The target is a PqqD family protein from Bacillota.

Target sequence: MNKKDNNLLEFIPYKNLSYISDREEDNNRITIIIKRNSKIDKIILKIFRKAHKELYVHLDEIGSFIWRNIDGKKTVLNLCEVFMREHNVEQSEAINRTVYFLKILKNNKFIKFTVNR

Starting binder sequence: SEEDRRRIEAGYQFHRRAIAEFEEQGKLSPEAAEIFYAALDHLMPLFELMKDQLSPEEMLEKLRAFYEVLQEEVN

Predicted structure:
Amino acid sequence: MNKKDNNLLEFIPYKNLSYISDREEDNNRITIIIKRNSKIDKIILKIFRKAHKELYVHLDEIGSFIWRNIDGKKTVLNLCEVFMREHNVEQSEAINRTVYFLKILKNNKFIKFTVNR
Amino acid sequence: SEEDRRRIEAGYQFHRRAIAEFEEQGKLSPEAAEIFYAALDHLMPLFELMKDQLSPEEMLEKLRAFYEVLQEEVN
Repeated sequence: MNKKDNNLLEFIPYKNLSYISDREEDNNRITIIIKRNSKIDKIILKIFRKAHKELYVHLDEIGSFIWRNIDGKKTVLNLCEVFMREHNVEQSEAINRTVYFLKILKNNKFIKFTVNR
Repeated sequence: SEEDRRRIEAGYQFHRRAIAEFEEQGKLSPEAAEIFYAALDHLMPLFELMKDQLSPEEMLEKLRAFYEVLQEEVN
């Protein structure tokens, strides 16, 4: 685990509900709904040929589990601990998978991070 | 899927160069270039999240569509 990922473990992710909404599907999976009208969002919707409509992102089982546990209170490390417990994986695997997923969510603007001192 | 990942990465790099070239040529304002860089950088993580919904060929199609949108702005 590199130094940059250690710093991330202290951050607290929260859902960026100003840009997206979410819903639980019948199969216990989460769908993220992108409803943004920014200039960037308009380009993305145009590429997907969905002018003035929503883009749906369907999370898999593990992604849905992590997403449900993002509550604006748990640190990244806390999320890794919850993932370890529920999926019986070693710490390094849990950190790598959770951090990777959270970075992807951040890059898609679905979450933001704050720091609790 | 490694060959597909290489093709998609090559498409990403091509588009970054294209944006830079249009900006250098004065065909794209610095402000518009920043928006297209951000859209491209947003698109790649979006593909990762949607890999069960989009085939690699569909991802390459979206990259081609990105270029079309870029060209519309340049024109």

None of these binders has been made or assayed, so every structure and every effect on binding is a prediction.

## Mutant 1: L43F

The starting binder is our first reference. L43F puts an aromatic ring in place of Leu43, a second-helix residue that touches the target's Ile44 and Phe48.

The mutant scores below the reference and is dropped. It has no reliable pose to inspect, but the rigid ring may fit this hydrophobic spot less well than leucine.

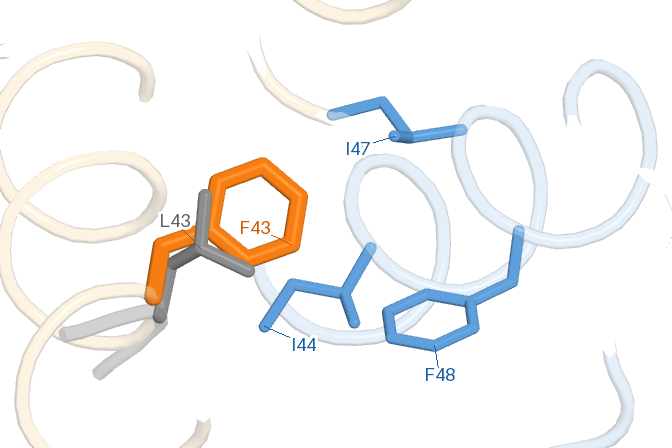
L43F near target Ile44, Ile47 and Phe48, with the old side chain gray, the new one orange and target residues blue. Here and below, any dashes link polar atoms that lie close in one sampled model; a bond that most other predictions lack is treated as absent in the text.

## Mutant 2: H42R+D52H

His42, in the second helix, contacts target Ile44 and Asn108. Asp52, in the following loop, sits near the target's similarly charged Asp60.

The modelled interface improves, and this becomes the reference. Arg42 forms a salt bridge with target Asp41, hydrogen-bonds to Tyr19 and touches Ile44 and Lys109, despite sharing the lysine's charge. His52 hydrogen-bonds to the backbone of target His58 and rests against Leu59 and Asp60. Binder Leu43 loses its contact with Ile44. The new salt bridge, the removal of acid-acid repulsion, or both could explain the gain.

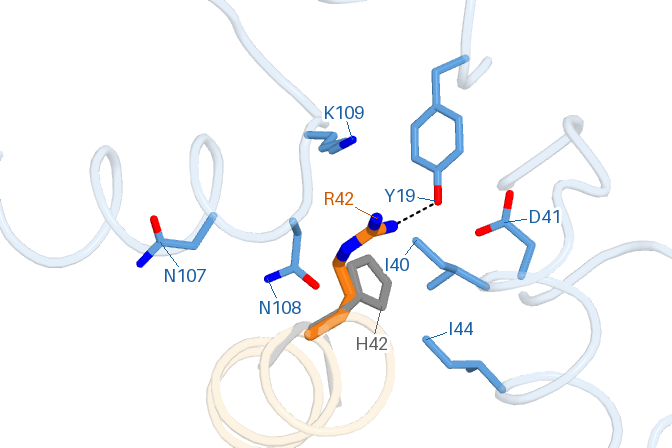
H42R with target residues including Tyr19, Asp41, Ile44 and Lys109.

## Mutant 3: L46V+A65R+F66V

Leu46, in the second helix, lies against target Phe48 and Leu55. Ala65 and Phe66, in the third, both touch target Ile47.

This combination is strongly disfavored by the calculation, and the reference stays. No dependable complex emerges. Two shortened hydrophobic side chains could leave gaps, though the mutations cannot be judged separately here.

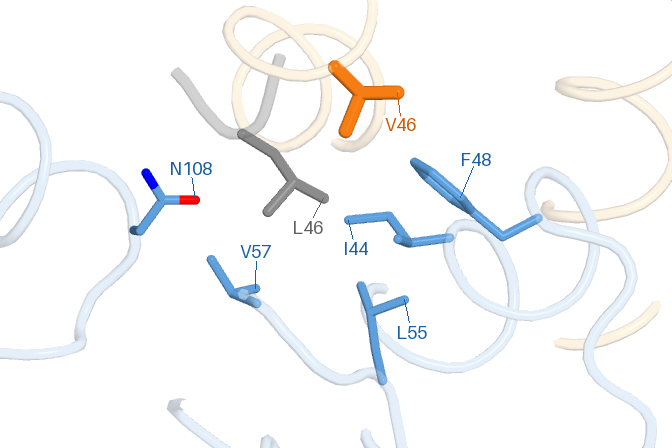
L46V overlaid on the reference pose, near target Phe48, Leu55 and Val57.

## Mutant 4: E72S

E72S replaces a third-helix glutamate that forms a salt bridge with target Lys46.

The mutant scores about level with the reference and is not kept. Ser72 makes no persistent target contact, so the bridge seems to add little to predicted binding. That is common for exposed ion pairs, which compete with water.

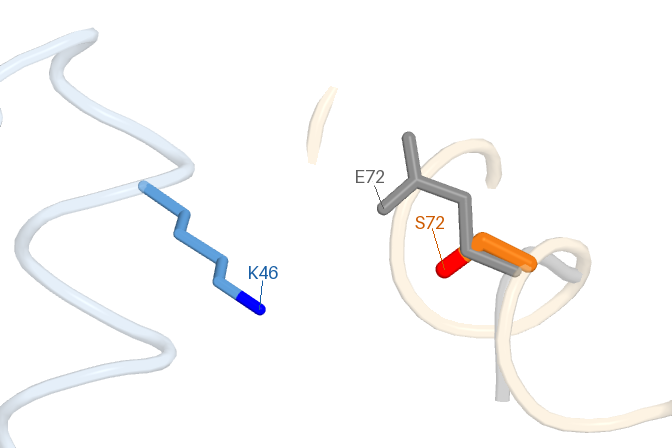
E72S beside target Lys46.

## Mutant 5: L49S

Leu49, at the end of the second helix, nestles among target Val57, Phe101, Ile104, Leu105, Asn108 and Phe110. L49S makes it small and polar.

The modelled interface deteriorates sharply, so Leu49 stays. The binder can no longer be placed with confidence. Serine presumably leaves a largely hydrophobic pocket unfilled, which points to Leu49 as an anchor.

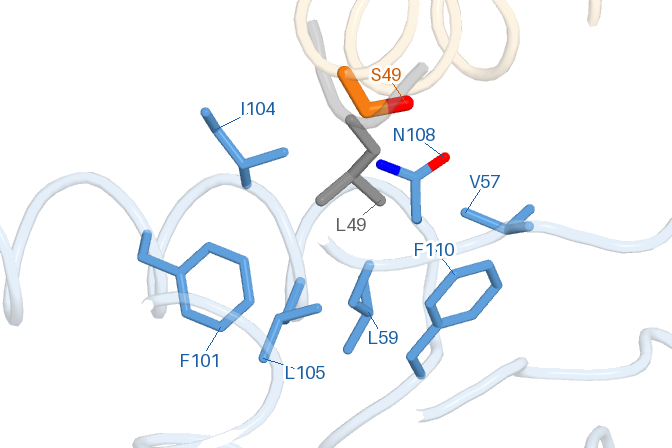
L49S overlaid on the reference pose, among target Val57, Phe101, Ile104, Leu105 and Phe110.

## Mutant 6: A65R

Here A65R is tried alone, on the alanine that touches target Ile47.

The calculation shows no real preference, and the reference is unchanged. Arg65 hydrogen-bonds to the backbone of target Lys46 and contacts Ile47 and Arg49, but the neighboring positive charge of Arg49 may cancel any benefit. This suggests that mutant 3 suffered mainly from one or both valines.

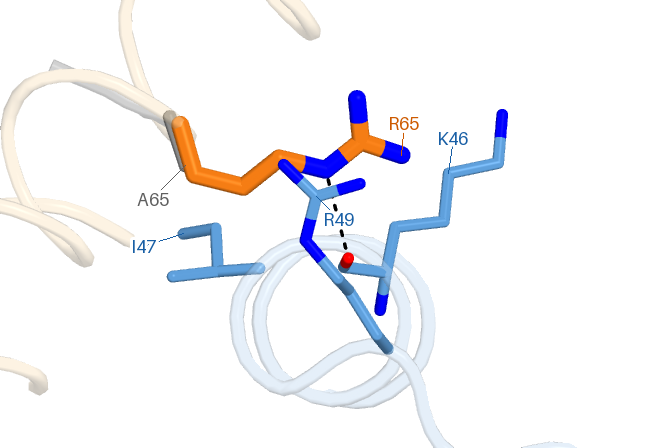
A65R with target Lys46, Ile47 and Arg49.

## Mutant 7: L43M

Leu43, now touching only target Phe48, is exchanged for flexible methionine.

L43M underperforms in silico and is discarded. Its pose is uncertain, so no contacts explain the result. With both phenylalanine and methionine scoring below leucine, shape probably matters here as well as hydrophobicity.

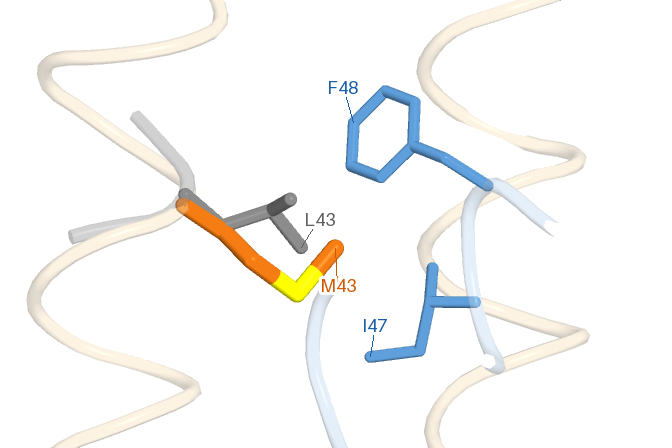
L43M near target Ile47 and Phe48.

## Mutant 8: L46Q

L46Q places a polar amide where Leu46 meets target Phe48 and Leu55.

It scores far below the reference, which stands. No trustworthy pose is found. Glutamine is similar in size to leucine, so the likely cost is burying a polar group against a greasy surface. Together with mutant 3, this suggests a need for both hydrophobicity and reach.

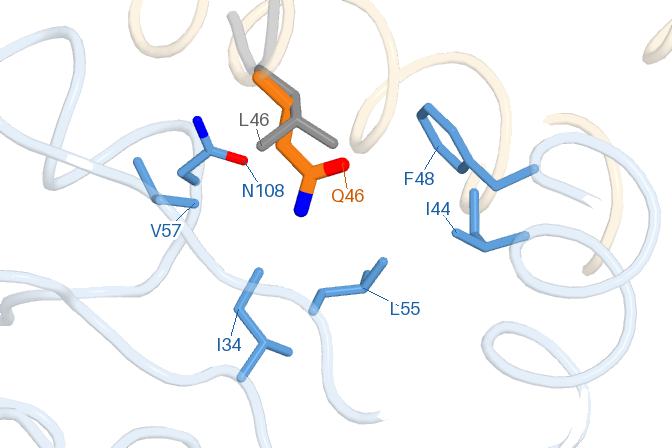
L46Q with target residues including Ile44, Phe48, Leu55 and Val57.

## Mutant 9: A39E+H52K+A65W

Ala39, in the second helix, touches target Ile43. His52 contacts target Leu59 and Asp60 and bonds to the His58 backbone, while Ala65 touches Ile47.

The mutant underperforms badly in silico and is set aside. The model cannot settle on a complex. A charge against Ile43, the loss of histidine's contacts or the bulk of tryptophan could each be responsible.

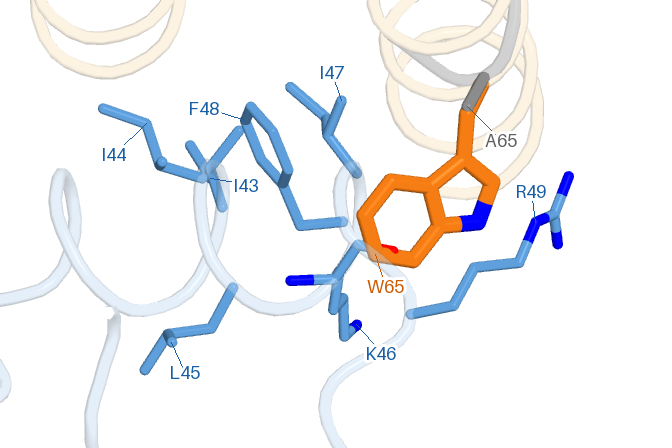
A65W overlaid on the reference pose, beside target residues Ile43 through Arg49.

## Mutant 10: K62F

Lys62, in the third helix, lies across target Ile47 and Phe48. K62F trades its charged chain for an aromatic ring.

The modelled interface improves greatly, making this the new reference. Phe62 keeps both partners and also reaches target Ala51 and Lys53. The ring probably covers this hydrophobic patch better, without bringing a positive charge near the target's lysines.

Other contacts shift too. Binder Glu58 gains a salt bridge with target Lys53, and binder Leu49 picks up Leu59 while losing Asn108. Binder Leu43 and Leu54 no longer touch Phe48.

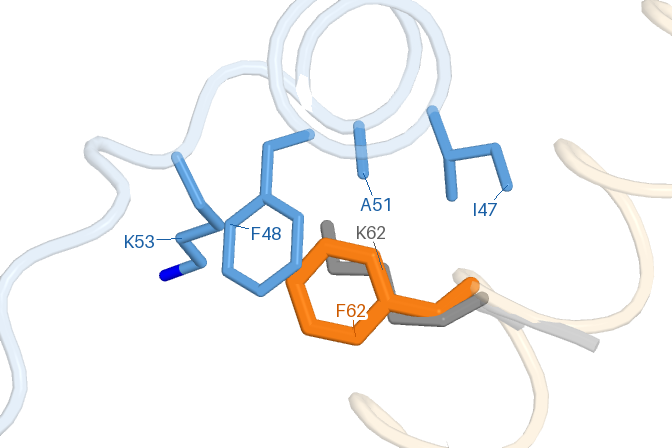
K62F with target Ile47, Phe48, Ala51 and Lys53.

## Mutant 11: R42K+L46P+E48P

All three positions are in the second helix. Arg42 pairs with target Asp41, bonds to Tyr19 and touches Ile40, Ile44 and Lys109. Leu46 contacts target Phe48 and makes a backbone hydrogen bond to Asn108. Glu48 hydrogen-bonds to target Tyr100 and also touches Ile104.

The calculation heavily disfavors this mutant, so nothing carries forward. There is no credible pose. The prolines are the natural suspects, since they lack a backbone NH and could distort the helix just before Leu49.

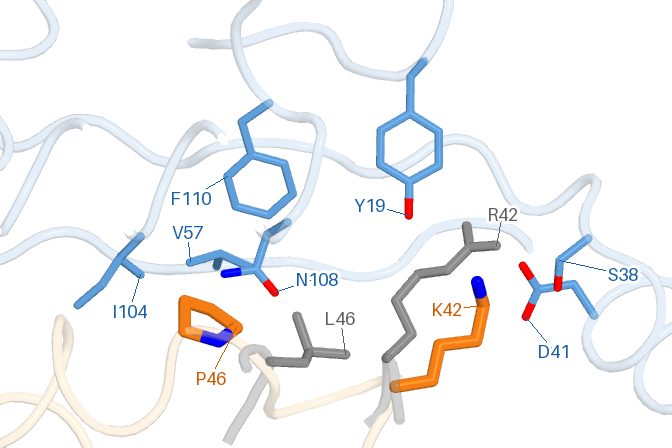
R42K and L46P with target residues including Tyr19, Asp41, Val57 and Asn108.

## Mutant 12: F36I+A39Q

Phe36 and Ala39, about one helical turn apart, both rest against target Ile43.

The pair scores far below the reference and is dropped. With the placement unresolved, we can only infer that losing the ring, crowding Ile43 with a polar side chain, or both spoil the fit.

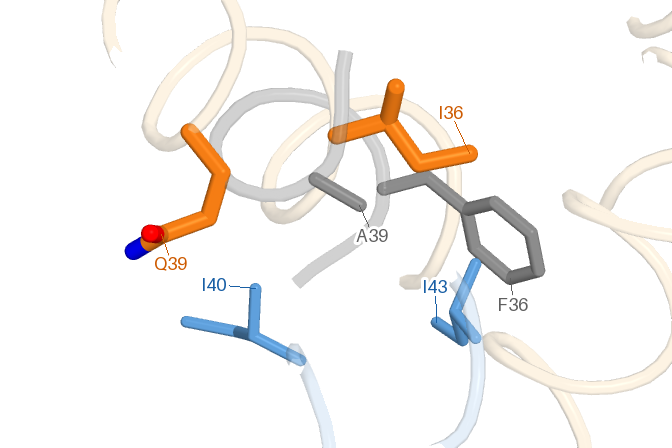
F36I and A39Q overlaid on the reference pose, near target Ile40 and Ile43.

## Mutant 13: A65I

A65I gives Ala65, still in contact with target Ile47, a larger nonpolar side chain.

This mutant outperforms the reference in silico and replaces it. Ile65 touches target Ile47, Lys50 and Ala51, while binder Glu68 loses a contact with Lys50. Isoleucine plausibly adds useful contact area without the charge repulsion that arginine introduced.

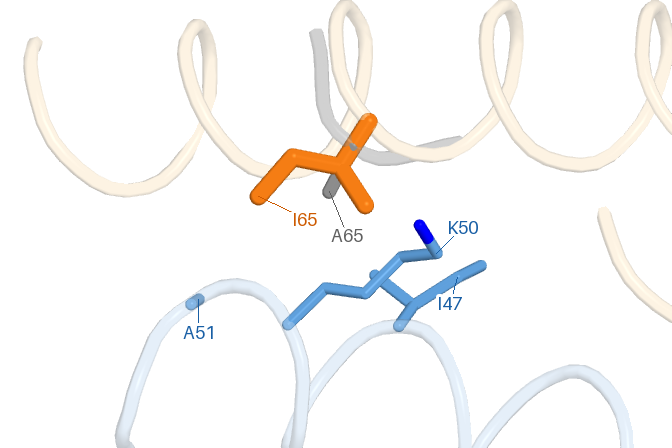
A65I with target Ile47, Lys50 and Ala51.

## Mutant 14: R42A+Q53E+I65N

Arg42 forms its salt bridge with target Asp41 and touches Ile40, Ile44 and the like-charged Lys109. Gln53, in the loop, lies against target His58 and hydrogen-bonds to the backbones of Tyr56 and His58. Ile65 contacts target Ile47, Lys50 and Ala51.

The trio is favored by the calculation and becomes the reference. Ala42 only grazes target Ile40, Ile44 and Asn108. Glu53 hydrogen-bonds to both the backbone and side chain of target His58. Asn65 bonds to the backbone of target Ile47 and stays in contact with Ile47 and Lys50.

Elsewhere, binder His52 regains its bond to the His58 backbone, binder Glu61 reaches Ala51, and binder Glu68 forms a salt bridge with Lys50. Binder Ile35 loses touch with Ile40. The new polar contacts and relief of repulsion near Lys109 may both help, but no single mutation can take the credit. The Arg42 salt bridge is apparently dispensable in this setting.

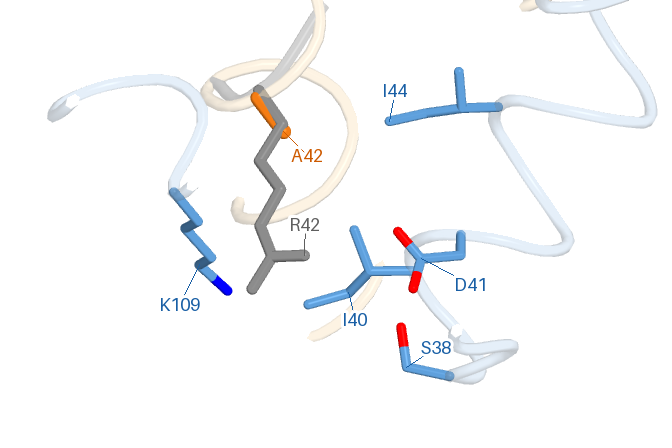
R42A with target residues including Ile40, Asp41, Ile44 and Lys109.

## Mutant 15: F36Y+A39E

Phe36 and Ala39 still sit against target Ile43. These mutations add a hydroxyl to one and a negative charge to the other.

The modelled interface deteriorates severely, and the reference is retained. No convincing complex is predicted. Every mutant with a larger, polar residue at 39 has scored far lower, which suggests a tight nonpolar contact, although that position never changes alone.

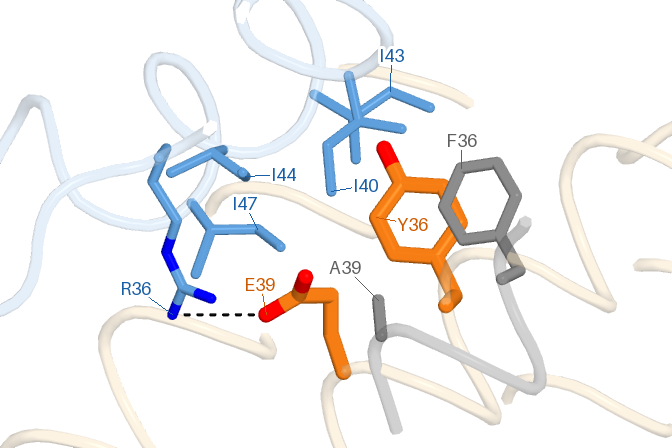
F36Y and A39E with target residues including Ile40, Ile43 and Ile44.

## Mutant 16: I35T+L46R+E48G

Along the second helix, Ile35 touches target Lys39, and Leu46 contacts Phe48 and bonds through its backbone to Asn108. Glu48 lies against target Tyr100 and Ile104, hydrogen-bonding to the tyrosine.

The result scores far below the reference and is not adopted. Its pose is too uncertain to read. Arginine in the hydrophobic site at 46 is a likely cause, though glycine may also loosen the helix and threonine offers less nonpolar surface.

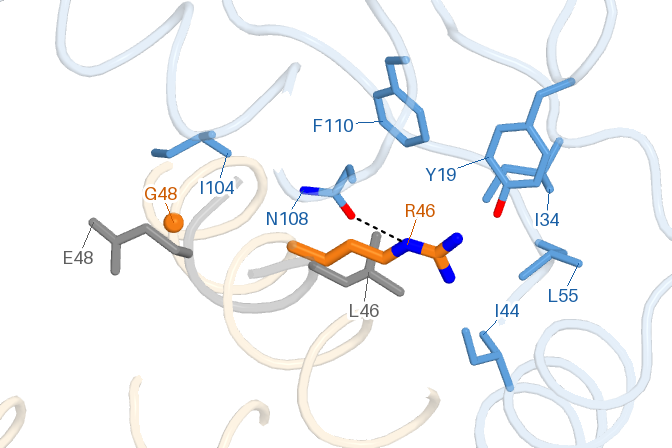
L46R and E48G with target residues including Ile44, Leu55, Ile104 and Asn108.

## The best design and what the target wants

Mutant 14 is the best overall. It scores far above the starting binder, has a confidently predicted interface, and carries H42A+D52H+Q53E+K62F+A65N relative to the start.

Final binder sequence: SEEDRRRIEAGYQFHRRAIAEFEEQGKLSPEAAEIFYAALDALMPLFELMKHELSPEEMLEFLRNFYEVLQEEVN

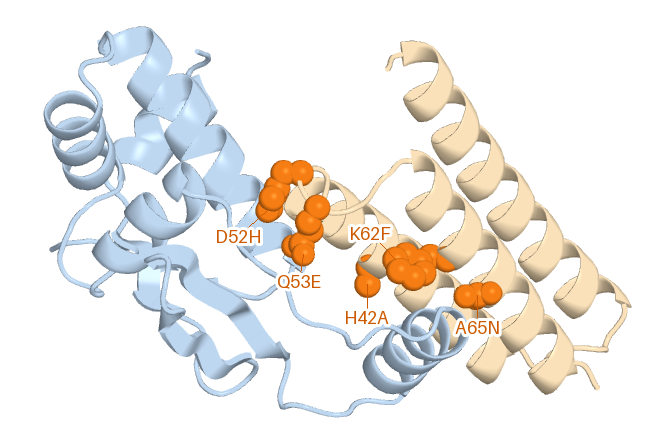
The final complex, with the target pale blue, the binder pale orange and side chains that differ from the start as orange spheres.

The predictions favor a hydrophobic center built on three binder positions. Leu49 fills the pocket lined by target Val57, Leu59, Phe101, Ile104, Leu105 and Phe110. Leu46 meets target Phe48, and Phe62, the most beneficial single mutation, covers target Ile47, Phe48 and Ala51. Leucine is also preferred at binder position 43 among the residues tried. Phe36 and the small Ala39 are worth keeping against target Ile43, though that evidence comes from combined mutations.

Around this center, the favored design uses polar contacts: His52 and Glu53 with target His58, Glu48 with target Tyr100, and third-helix glutamates with the target's lysines. These need not all matter, as the neutral E72S shows. Position 65 suits a medium-sized, uncharged residue, either isoleucine or, in combination, asparagine. Position 42 can be as small as alanine.

The calculations argue against polar or smaller residues at 46 and 49, larger polar ones at 39, and probably proline or glycine in the second helix's binding stretch.